# Reshaping a minibinder's contacts with a Pseudomonas GGDEF domain-containing protein

The starting design was a 76-residue minibinder, modelled with its β-strands lying across helices of a Pseudomonas GGDEF domain-containing protein. All structures and binding effects described here were computed, not measured.

Target sequence: MVQQRTERRYRQASLTDSLTGIGNRRSFVEDSENMLRHCQVQHRPVTLLLCDMDNFKQLNDRHGHQSGDHALVAFCDVTIMRLRKGDIFGRLGGEEFACLLPDTTTEAAYQMAERIRKEFASCSRVAGVSLSISIGVASSAEAGYVLDSLIALADKGLYEAKGLGKNRSVISQPI

Starting binder: MVEFRDRRGRLYRVRIRLRDFVEVDRAPDGIYYPARREGPLKPLLALRRDDDGRPYVRVLIRLPDGRRYVFEFRPR

A model of the two together, with the target as the first chain:
């Protein structure tokens, strides 16, 4: 019966973001919680990057939604160039993305975040559009192995990055 | 020359040559973009180093359906 096949394909498609082709919020959360459980048992360090594209609304307002869509796809391309096997990457919302990096110290994740940020800025400059991304960095060493705790901590760093003038990565400090 | 198939089995073929890319980042492992269009696919290329410090090339190719393929090429 055709109906069973359609439902199966729809369920698989519901795990990816239709514009960018990377994991959507649901798949990022599910994959990340699985990985965090495994890393916790094995005492492996994990670091989360929380990324938010700077001035994305202004880009859409000034240059149209296709320009915004191109920027989102370009950020994903740049990020994928830096990911390793086992890294988890997803789009959480409109201009917000996350990477969960197993077996990665805070310092190594910060260097990776800086490479992604600088390369995205260079990529957008070559395309004739001045764009940037701000990144918050949170480690399991500080937040433990609960995804919501990692996101909350990384969000503090992201908020600080935005307040310091955007286009930067900030390692989040626990309170 | 590398070959890819999309989700419907459509075949794409891409020739990858370093001389066709524009340097965007001056760092040793920066990302390069094509200087000119070579077909329907627009690859990204990065020079990278492995854990032993050996250079290699990583190429990302995005298909029209959004699927991405990443290839790694080593000298010799």
């Amino acid at each position: 019966m055709v109906q069973q096949r359609t439902e199966r394909r729809y369920r698989q498609a519901s795990l990816t973001d239709s514009l960018t082709g990377i994991g959507n919020r649901r798949s990022f959360v599910e994959d990340s919680e699985n990985m965090l459980r495994h890393c916790q048992v094995q005492h492996r360090p994990v670091t989360l990057l929380l990324c938010d594209m700077d001035n994305f609304k202004q880009l859409n307002d000034r240059h149209g939604h296709q320009s915004g869509d191109h920027a989102l796809v370009a950020f994903c391309d740049v990020t994928i160039m830096r990911l390793r096997k086992g890294d988890i990457f997803g789009r959480l919302g409109g201009e917000e993305f996350a990477c969960l990096l197993p077996d990665t110290t805070t310092e190594a994740a910060y260097q990776m975040a800086e490479r992604i940020r600088k390369e995205f800025a260079s990529c957008s400059r070559v395309a004739g559009v001045s764009l940037s991304i701000s990144i918050g960095v949170a480690s399991s060493a500080e937040a433990g192995y609960v995804l919501d705790s990692l996101i909350a901590l990384a969000d503090k760093g992201l908020y600080e990055a935005k307040g310091l003038g955007k286009n930067r990565s900030v390692i989040s400090q626990p309170i | 020359m590398v070959e890819f198939r999309d989700r419907r089995g459509r075949l794409y073929r891409v020739r990858i040559r370093l001389r066709d890319f524009v340097e965007v980042d001056r760092a040793p492992d920066g990302i390069y973009y094509p200087a000119r269009r070579e077909g329907p696919l627009k690859p990204l290329l990065a020079l990278r180093r492995d854990d032993d410090g050996r250079p290699y090339v990583r190429v990302l190719i995005r298909l029209p359906d959004g699927r991405r393929y990443v290839f790694e090429f080593r000298p010799r």

The binder's Leu44 and Leu60 rested against target Asp77 and Met81. Its Arg62 and Arg68 formed salt bridges with target Asp77, while its Arg48 and Arg58 hydrogen-bonded to the target backbone around Met81. To one side, binder Asp29 paired with target Arg82 and Arg115.

Each step modified the best design so far, called the parent. Changes always refer to binder residues.

## The margins of the binding face

The first step combined Pro34Arg in strand 4 with Val70Ile in strand 7. Pro34 had no steady target contact, and Val70 only grazed target Ile80. Predicted affinity rose sharply, and this variant became the parent. Arg34 lay against target Cys123, and the longer Ile70 settled against Ile80.

Contacts shifted elsewhere too. Binder Asp25 replaced Asp29 as the salt-bridge partner of target Arg82, binder Arg26 and Ala27 engaged target Arg115, and binder Val24 left target Ser122. This step alone could not apportion the credit.

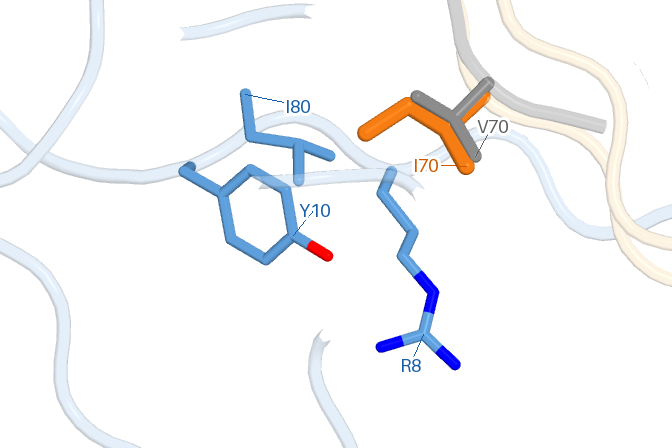
Val70Ile near target Arg8, Tyr10 and Ile80, with the old binder overlaid on the new pose, the old side chain gray, the new one orange and target residues blue. The close-ups each come from a single predicted structure, whose polar contacts are dashed; a bond that most other predictions lack is treated as absent in the text.

Next came Pro28Asp, at a loop position that brushed target Arg115. It was predicted to be neutral, so the parent stayed. Despite the nearby positive charge, Asp28 found no lasting partner.

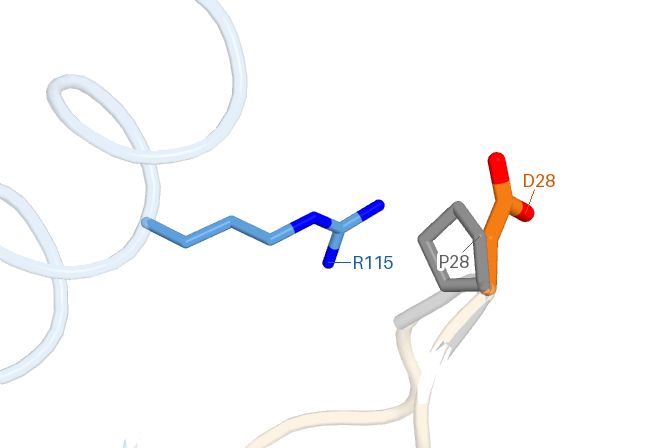
Pro28Asp beside target Arg115.

## The strands over target Asp77, Ile80 and Met81

Arg58Asp and Leu60Ile were tried together in strand 6. In the parent, Arg58 lay against target Met81 and hydrogen-bonded to the backbone of Ile80, Met81 and Leu83, while Leu60 covered Asp77, Ile80 and Met81. Predicted affinity fell steeply, and the model could not place the binder reliably. Aspartate probably repelled the backbone carbonyls that arginine had bonded to, though the β-branched isoleucine may also have fitted poorly.

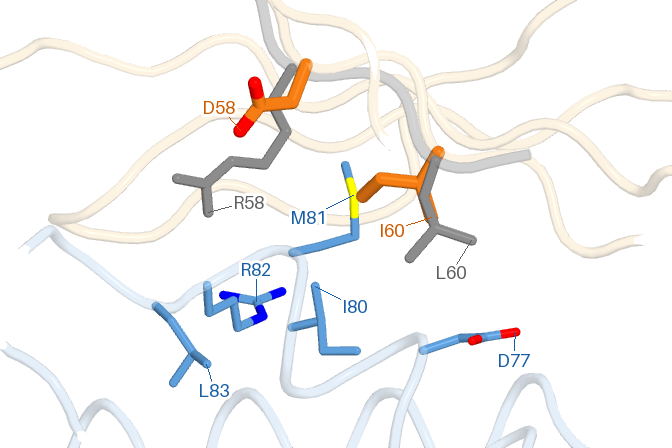
Arg58Asp and Leu60Ile overlaid on the parent's pose, near target Asp77, Ile80, Met81 and Leu83.

Another step paired Ala46Glu with Ile70Val. Ala46, in strand 5, just reached target Met81, and Ile70 leaned on target Ile80. The pair was predicted to be strongly deleterious and yielded no dependable pose. A larger, charged side chain beside the greasy Met81 was one plausible cause.

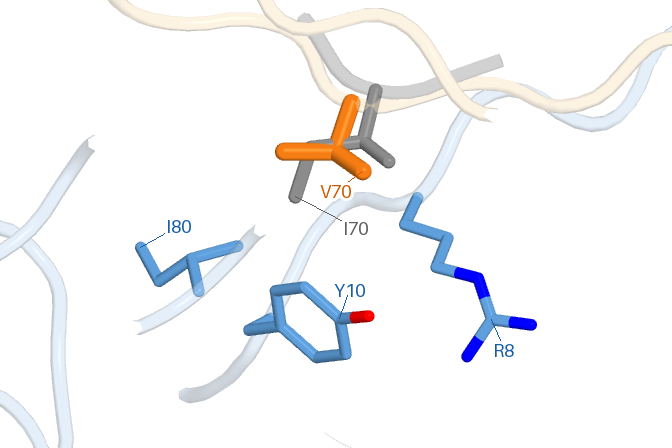
Ile70Val overlaid on the parent's pose, near target Arg8, Tyr10 and Ile80.

Tyr32Asn was then combined with Arg68Glu. Tyr32, in strand 4, lay across target Met81 and Arg82. Arg68, in strand 7, paired with target Asp77, touched Ile80 and hydrogen-bonded to the Thr20 backbone. Predicted affinity dropped a long way, leaving the binding mode uncertain. Placing a negative charge beside Asp77 and removing an aromatic surface could each have hurt.

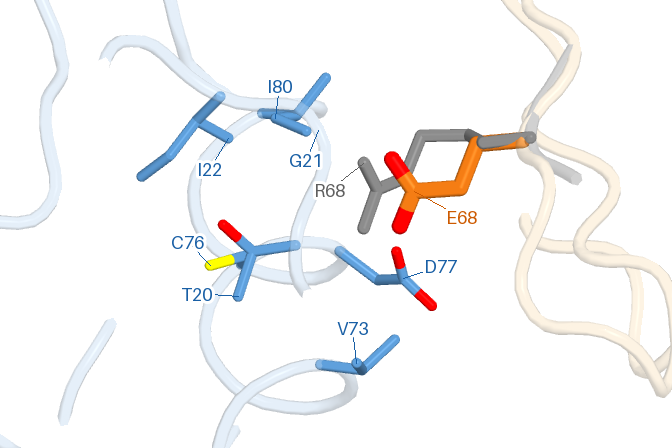
Arg68Glu overlaid on the parent's pose, near target Thr20, Asp77 and Ile80.

Ile70Val was also tested alone, shortening the side chain that met target Ile80. Predicted affinity held steady, and the parent was kept. Valine made only a glancing contact, so the extra methyl group apparently mattered little. That pointed to Pro34Arg as the main source of the first step's gain, and to Ala46Glu as the main problem in its pairing with Ile70Val.

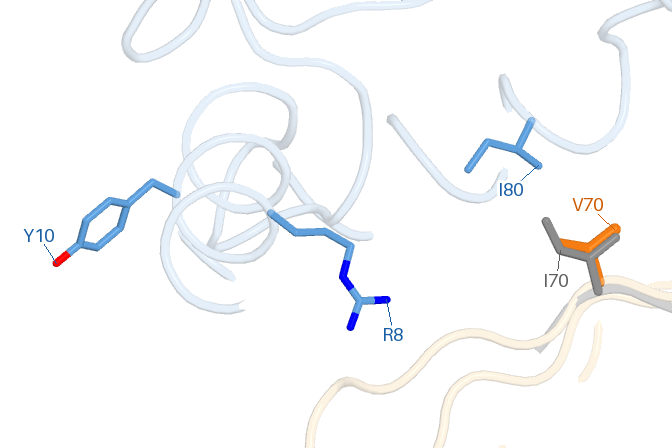
Ile70Val near target Arg8, Tyr10 and Ile80.

The following step brought Ala46Ser and Arg58Leu, replacing a light contact with target Met81 and the arginine that bonded to the adjacent backbone. Together they were predicted to be deleterious. Ser46 still skimmed Met81, and Leu58 rested against it without hydrogen bonds. Binder Tyr32 also lost its contact with target Met81, and binder Ile70 its contact with target Ile80. Branched leucine may have fitted awkwardly, but serine's share was unresolved.

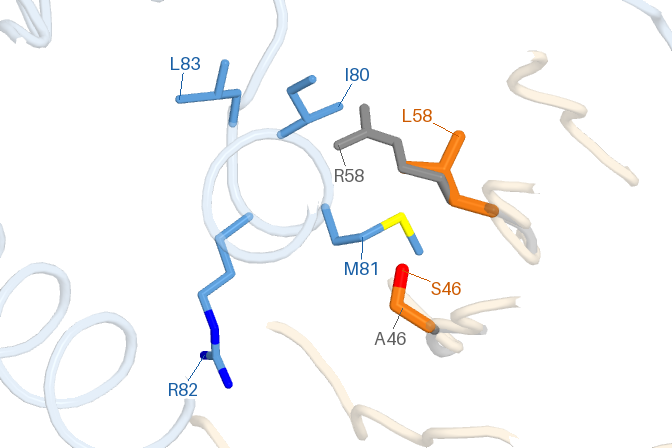
Ala46Ser and Arg58Leu near target Ile80, Met81, Arg82 and Leu83.

## The edges of the sheet

In strand 3, Arg26Tyr accompanied Ala27Val. The Arg26 backbone hydrogen-bonded to target Arg115, and Ala27 sat against that same residue. Predicted affinity fell heavily, with no trustworthy placement of the binder. A backbone bond can survive a side-chain swap, so crowding by valine or a shifted strand may have been responsible.

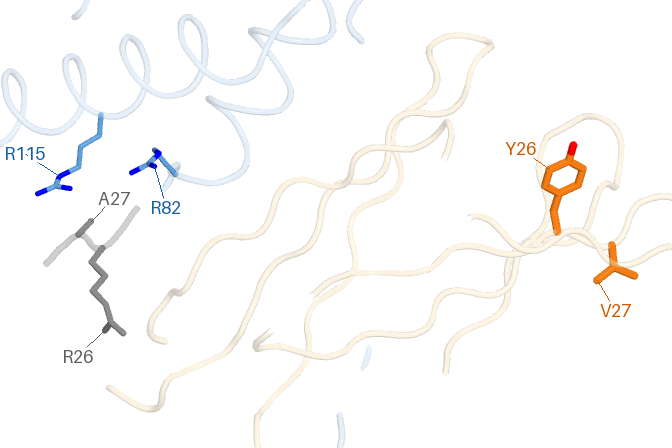
Arg26Tyr and Ala27Val overlaid on the parent's pose, near target Arg82 and Arg115.

Pro28Asp returned with Tyr69His. Pro28 brushed target Arg115, while Tyr69 in strand 7 had no consistent contact. The combination was predicted to be neutral and was not kept. Asp28 again went unpartnered and His69 merely skimmed target Thr6 and Glu7, suggesting that both were peripheral.

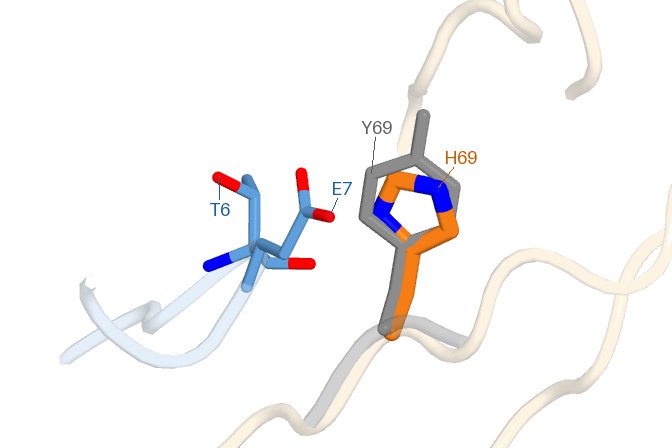
Tyr69His near target Thr6 and Glu7.

## The central helix and the neighboring N-terminal segment

Val24Ala in strand 3 was paired with Leu44Tyr in strand 5. Val24 lightly touched target Glu119 and Cys123, and Leu44 lay against target Asp77 and Met81. Predicted affinity fell. Tyr44 kept leucine's contacts, reached target Val78 and hydrogen-bonded to Glu119, while Ala24 only grazed Glu119. Binder Pro28 closed on target Arg115, but binder Arg26 lost its backbone bond there. The bulkier ring may have displaced the sheet's edge, although the smaller alanine could also have contributed.

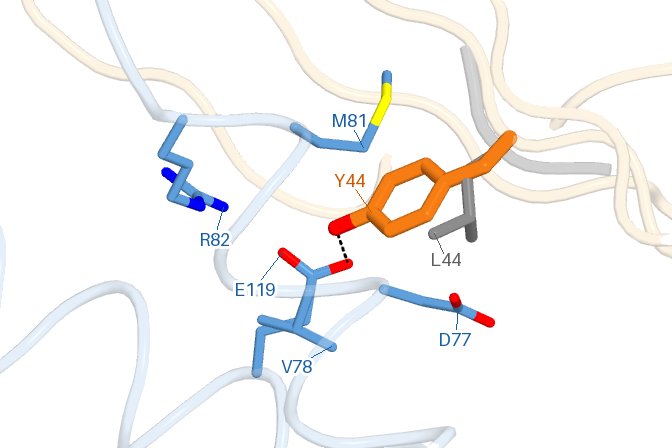
Leu44Tyr among target Asp77, Val78, Met81, Arg82 and Glu119.

Arg58Asp was next combined with Arg76Gln. Arg58 bonded to the target backbone around Met81, whereas Arg76, the binder's last residue, had no steady partner. This was predicted to be highly deleterious. Asp58 scarcely reached Met81, and binder Tyr32, Arg48 and Ile70 all lost contacts with that region. Gln76 met target Val2 and binder Arg62 drew closer to target Asp77, without compensating. A carboxylate facing backbone carbonyls was again the likely problem.

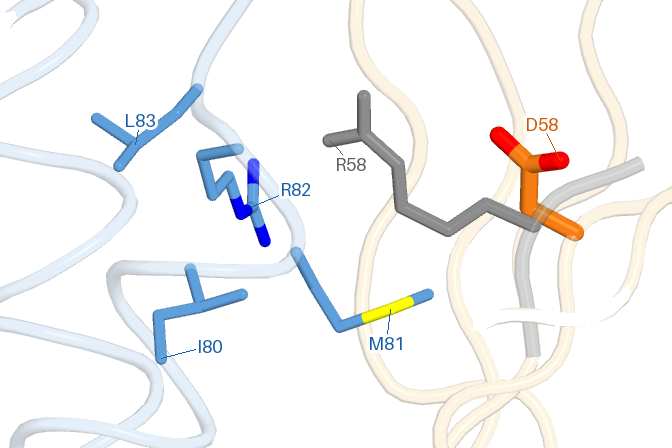
Arg58Asp near target Ile80, Met81, Arg82 and Leu83.

Arg58Glu with Leu60Ile revisited the strand 6 pair that gripped the target from Asp77 to Leu83. Predicted affinity plunged, and no convincing pose emerged. Glutamate's extra length apparently offered no remedy for its charge, though Leu60Ile's own effect remained unknown.

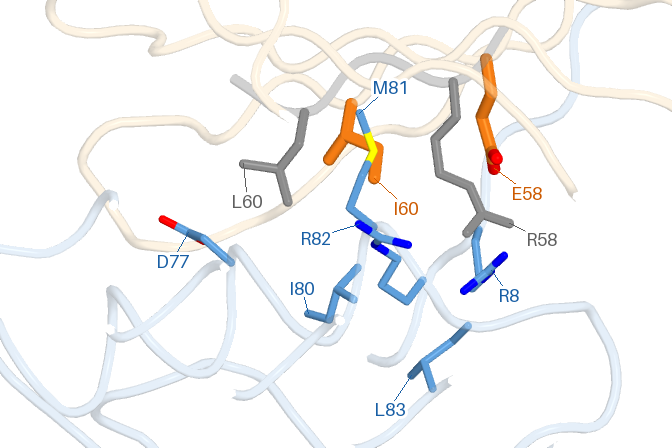
Arg58Glu and Leu60Ile overlaid on the parent's pose, near target Asp77, Ile80, Met81 and Leu83.

Toward the binder's C-terminus, Glu72Asp joined Arg76Ala. Glu72 had faint contact with target Arg5, and Arg76 had no regular partner. Predicted affinity was essentially unchanged, so the parent remained. Asp72 brushed target Val2, Ala76 stayed free, and binder Arg58 lost its bond to the target Met81 backbone. Tolerance of alanine here strengthened the case against Asp58 in the Arg76Gln step.

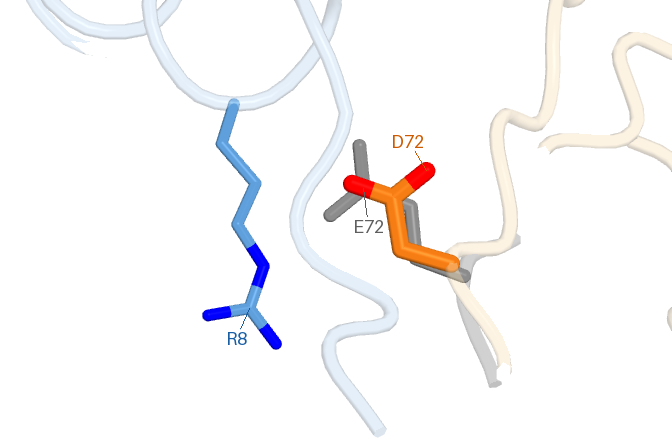
Glu72Asp near target Arg8.

Arg58Met, on its own, replaced the side chain that bonded to the backbone of target Ile80, Met81 and Leu83. It was predicted to be neutral and was not carried forward. Met58 nestled against Ile80 and Met81. Binder Asp51 gained a salt bridge with target Arg84, while binder Ile70 slipped off target Ile80. Arginine's hydrogen bonds were apparently replaceable when a long, flexible side chain covered the same surface.

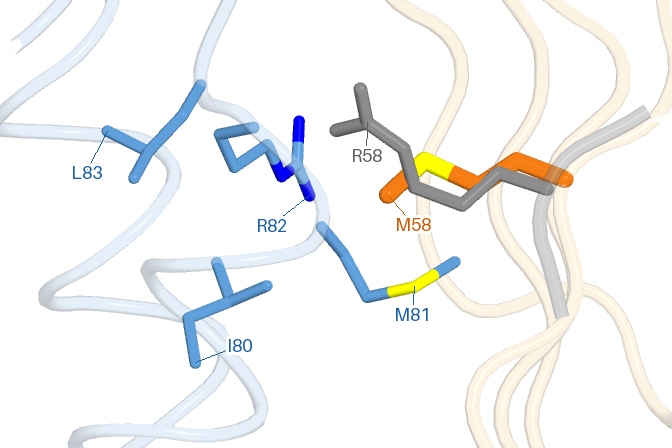
Arg58Met near target Ile80, Met81, Arg82 and Leu83.

Arg58Gln altered the same backbone contact, this time with Arg74Tyr at a loop position lacking a stable partner. Predicted affinity neither rose nor fell appreciably, and the parent stood. Gln58 lay against target Met81, and Tyr74 skimmed target Met1, Val2 and Gln3. Like methionine, glutamine may have sufficed by being long, uncharged and unbranched near the backbone.

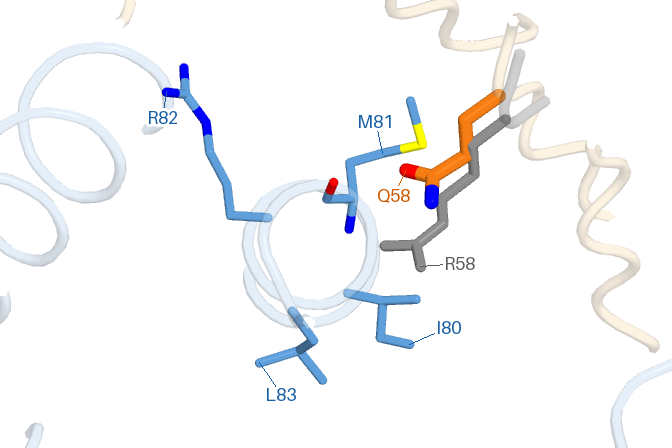
Arg58Gln near target Ile80, Met81, Arg82 and Leu83.

## Strand 7 and its neighbors

Arg62Leu in strand 6 came with Ile70Glu. Arg62 touched target Val73 and paired with Asp77, and Ile70 met target Ile80. The step was predicted to be severely deleterious. Leu62 made only marginal contact with Val73 and Asp77, while Glu70 formed a salt bridge with target Arg8. That new pair probably could not offset losing the Asp77 bridge, placing a charge near Ile80, or both.

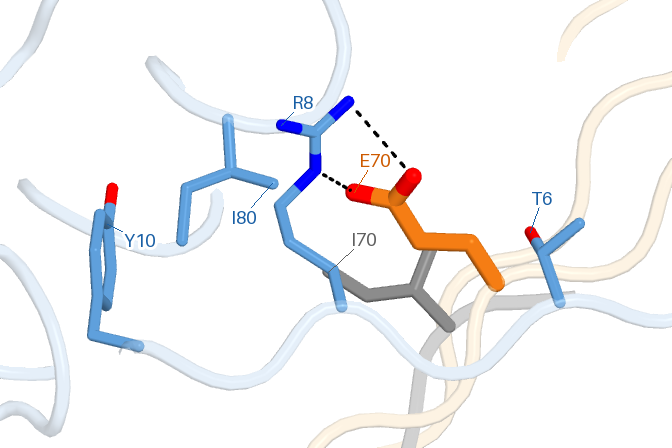
Ile70Glu near target Thr6, Arg8, Tyr10 and Ile80.

Gly66Phe added a side chain in strand 7 where glycine had made no steady contact. The change was predicted to be beneficial, and the variant became the new parent. Phe66 fitted against target Leu19, Asp69, His70 and Val73, and binder Arg62 lay more closely against target Asp77. The ring likely helped by burying an unused, partly hydrophobic patch while leaving the central contacts intact.

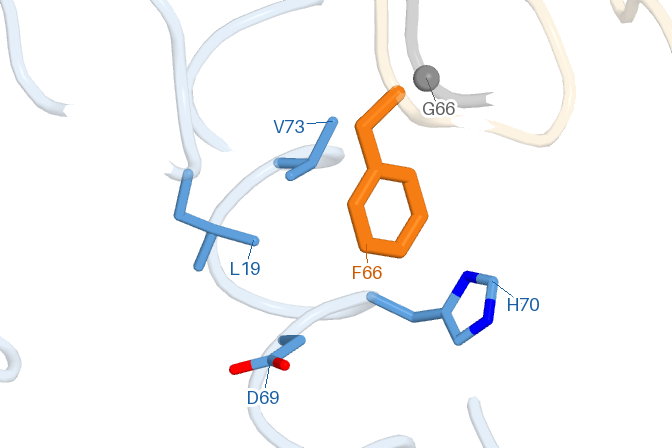
Gly66Phe against target Leu19, Asp69, His70 and Val73.

On that parent, Tyr32Thr was combined with Phe73Leu. Tyr32 covered target Met81 and Arg82, and Phe73 in strand 7 just reached target Gln4. Predicted affinity fell substantially. Thr32 only brushed target Arg82 and Glu119, while Leu73 met target Gln3. Binder Asp25 and Arg26 lost their bonds to target Arg115, and binder Arg48 lost its bond to the target Leu83 backbone. Losing tyrosine's broad ring was the likelier cause, consistent with the Tyr32Asn step, though neither replacement was tested alone.

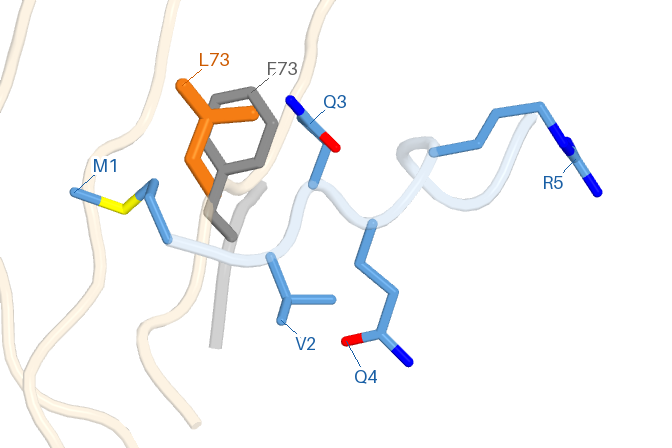
Phe73Leu near target Met1, Val2, Gln3, Gln4 and Arg5.

## The resulting interface

The best design carried Pro34Arg, Gly66Phe and Val70Ile. Its predicted affinity was far above that of the start, and its interface was modelled with confidence. Arg34 had no clear target contact in this model, so direct contacts did not fully explain its apparent benefit.

Final binder: MVEFRDRRGRLYRVRIRLRDFVEVDRAPDGIYYRARREGPLKPLLALRRDDDGRPYVRVLIRLPDFRRYIFEFRPR

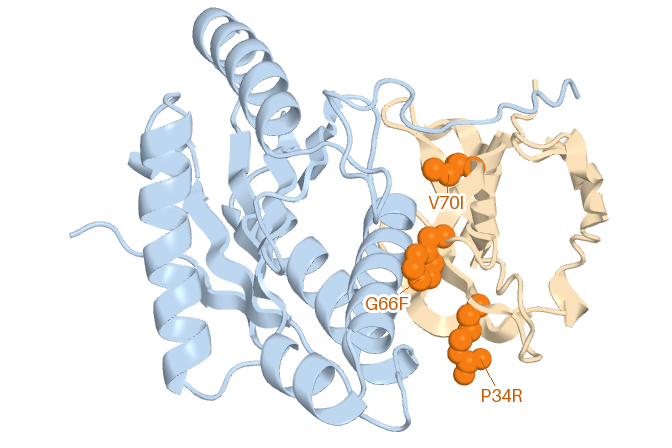
The final complex, with the target pale blue, the binder pale orange and side chains differing from the start shown as orange spheres.

The predictions favored covering the target helix around Asp77, Ile80 and Met81 with hydrophobic side chains flanked by arginines. Binder Tyr32, Leu44 and Leu60 supplied the cover, and either isoleucine or valine served at position 70. Binder Arg62 and Arg68 matched the charge of target Asp77, while binder Arg48 and Arg58 bonded to the backbone at the helix's end. Position 58 also accepted methionine or glutamine.

At one edge, the predictions favored phenylalanine at binder position 66, against target Leu19 and Val73. At the other, they favored arginine at binder position 34 and an intact strand 3, with Asp25, Arg26 and Ala27 addressing the target's Arg82 and Arg115 patch. Binder position 28 and the C-terminal arginines appeared tolerant.

The clearest things to avoid were acidic residues at binder positions 46 and 58. Steps that shrank Tyr32, enlarged Ala27 or Leu44, or replaced the arginines facing target Asp77 also lowered predicted affinity, although each included a second change.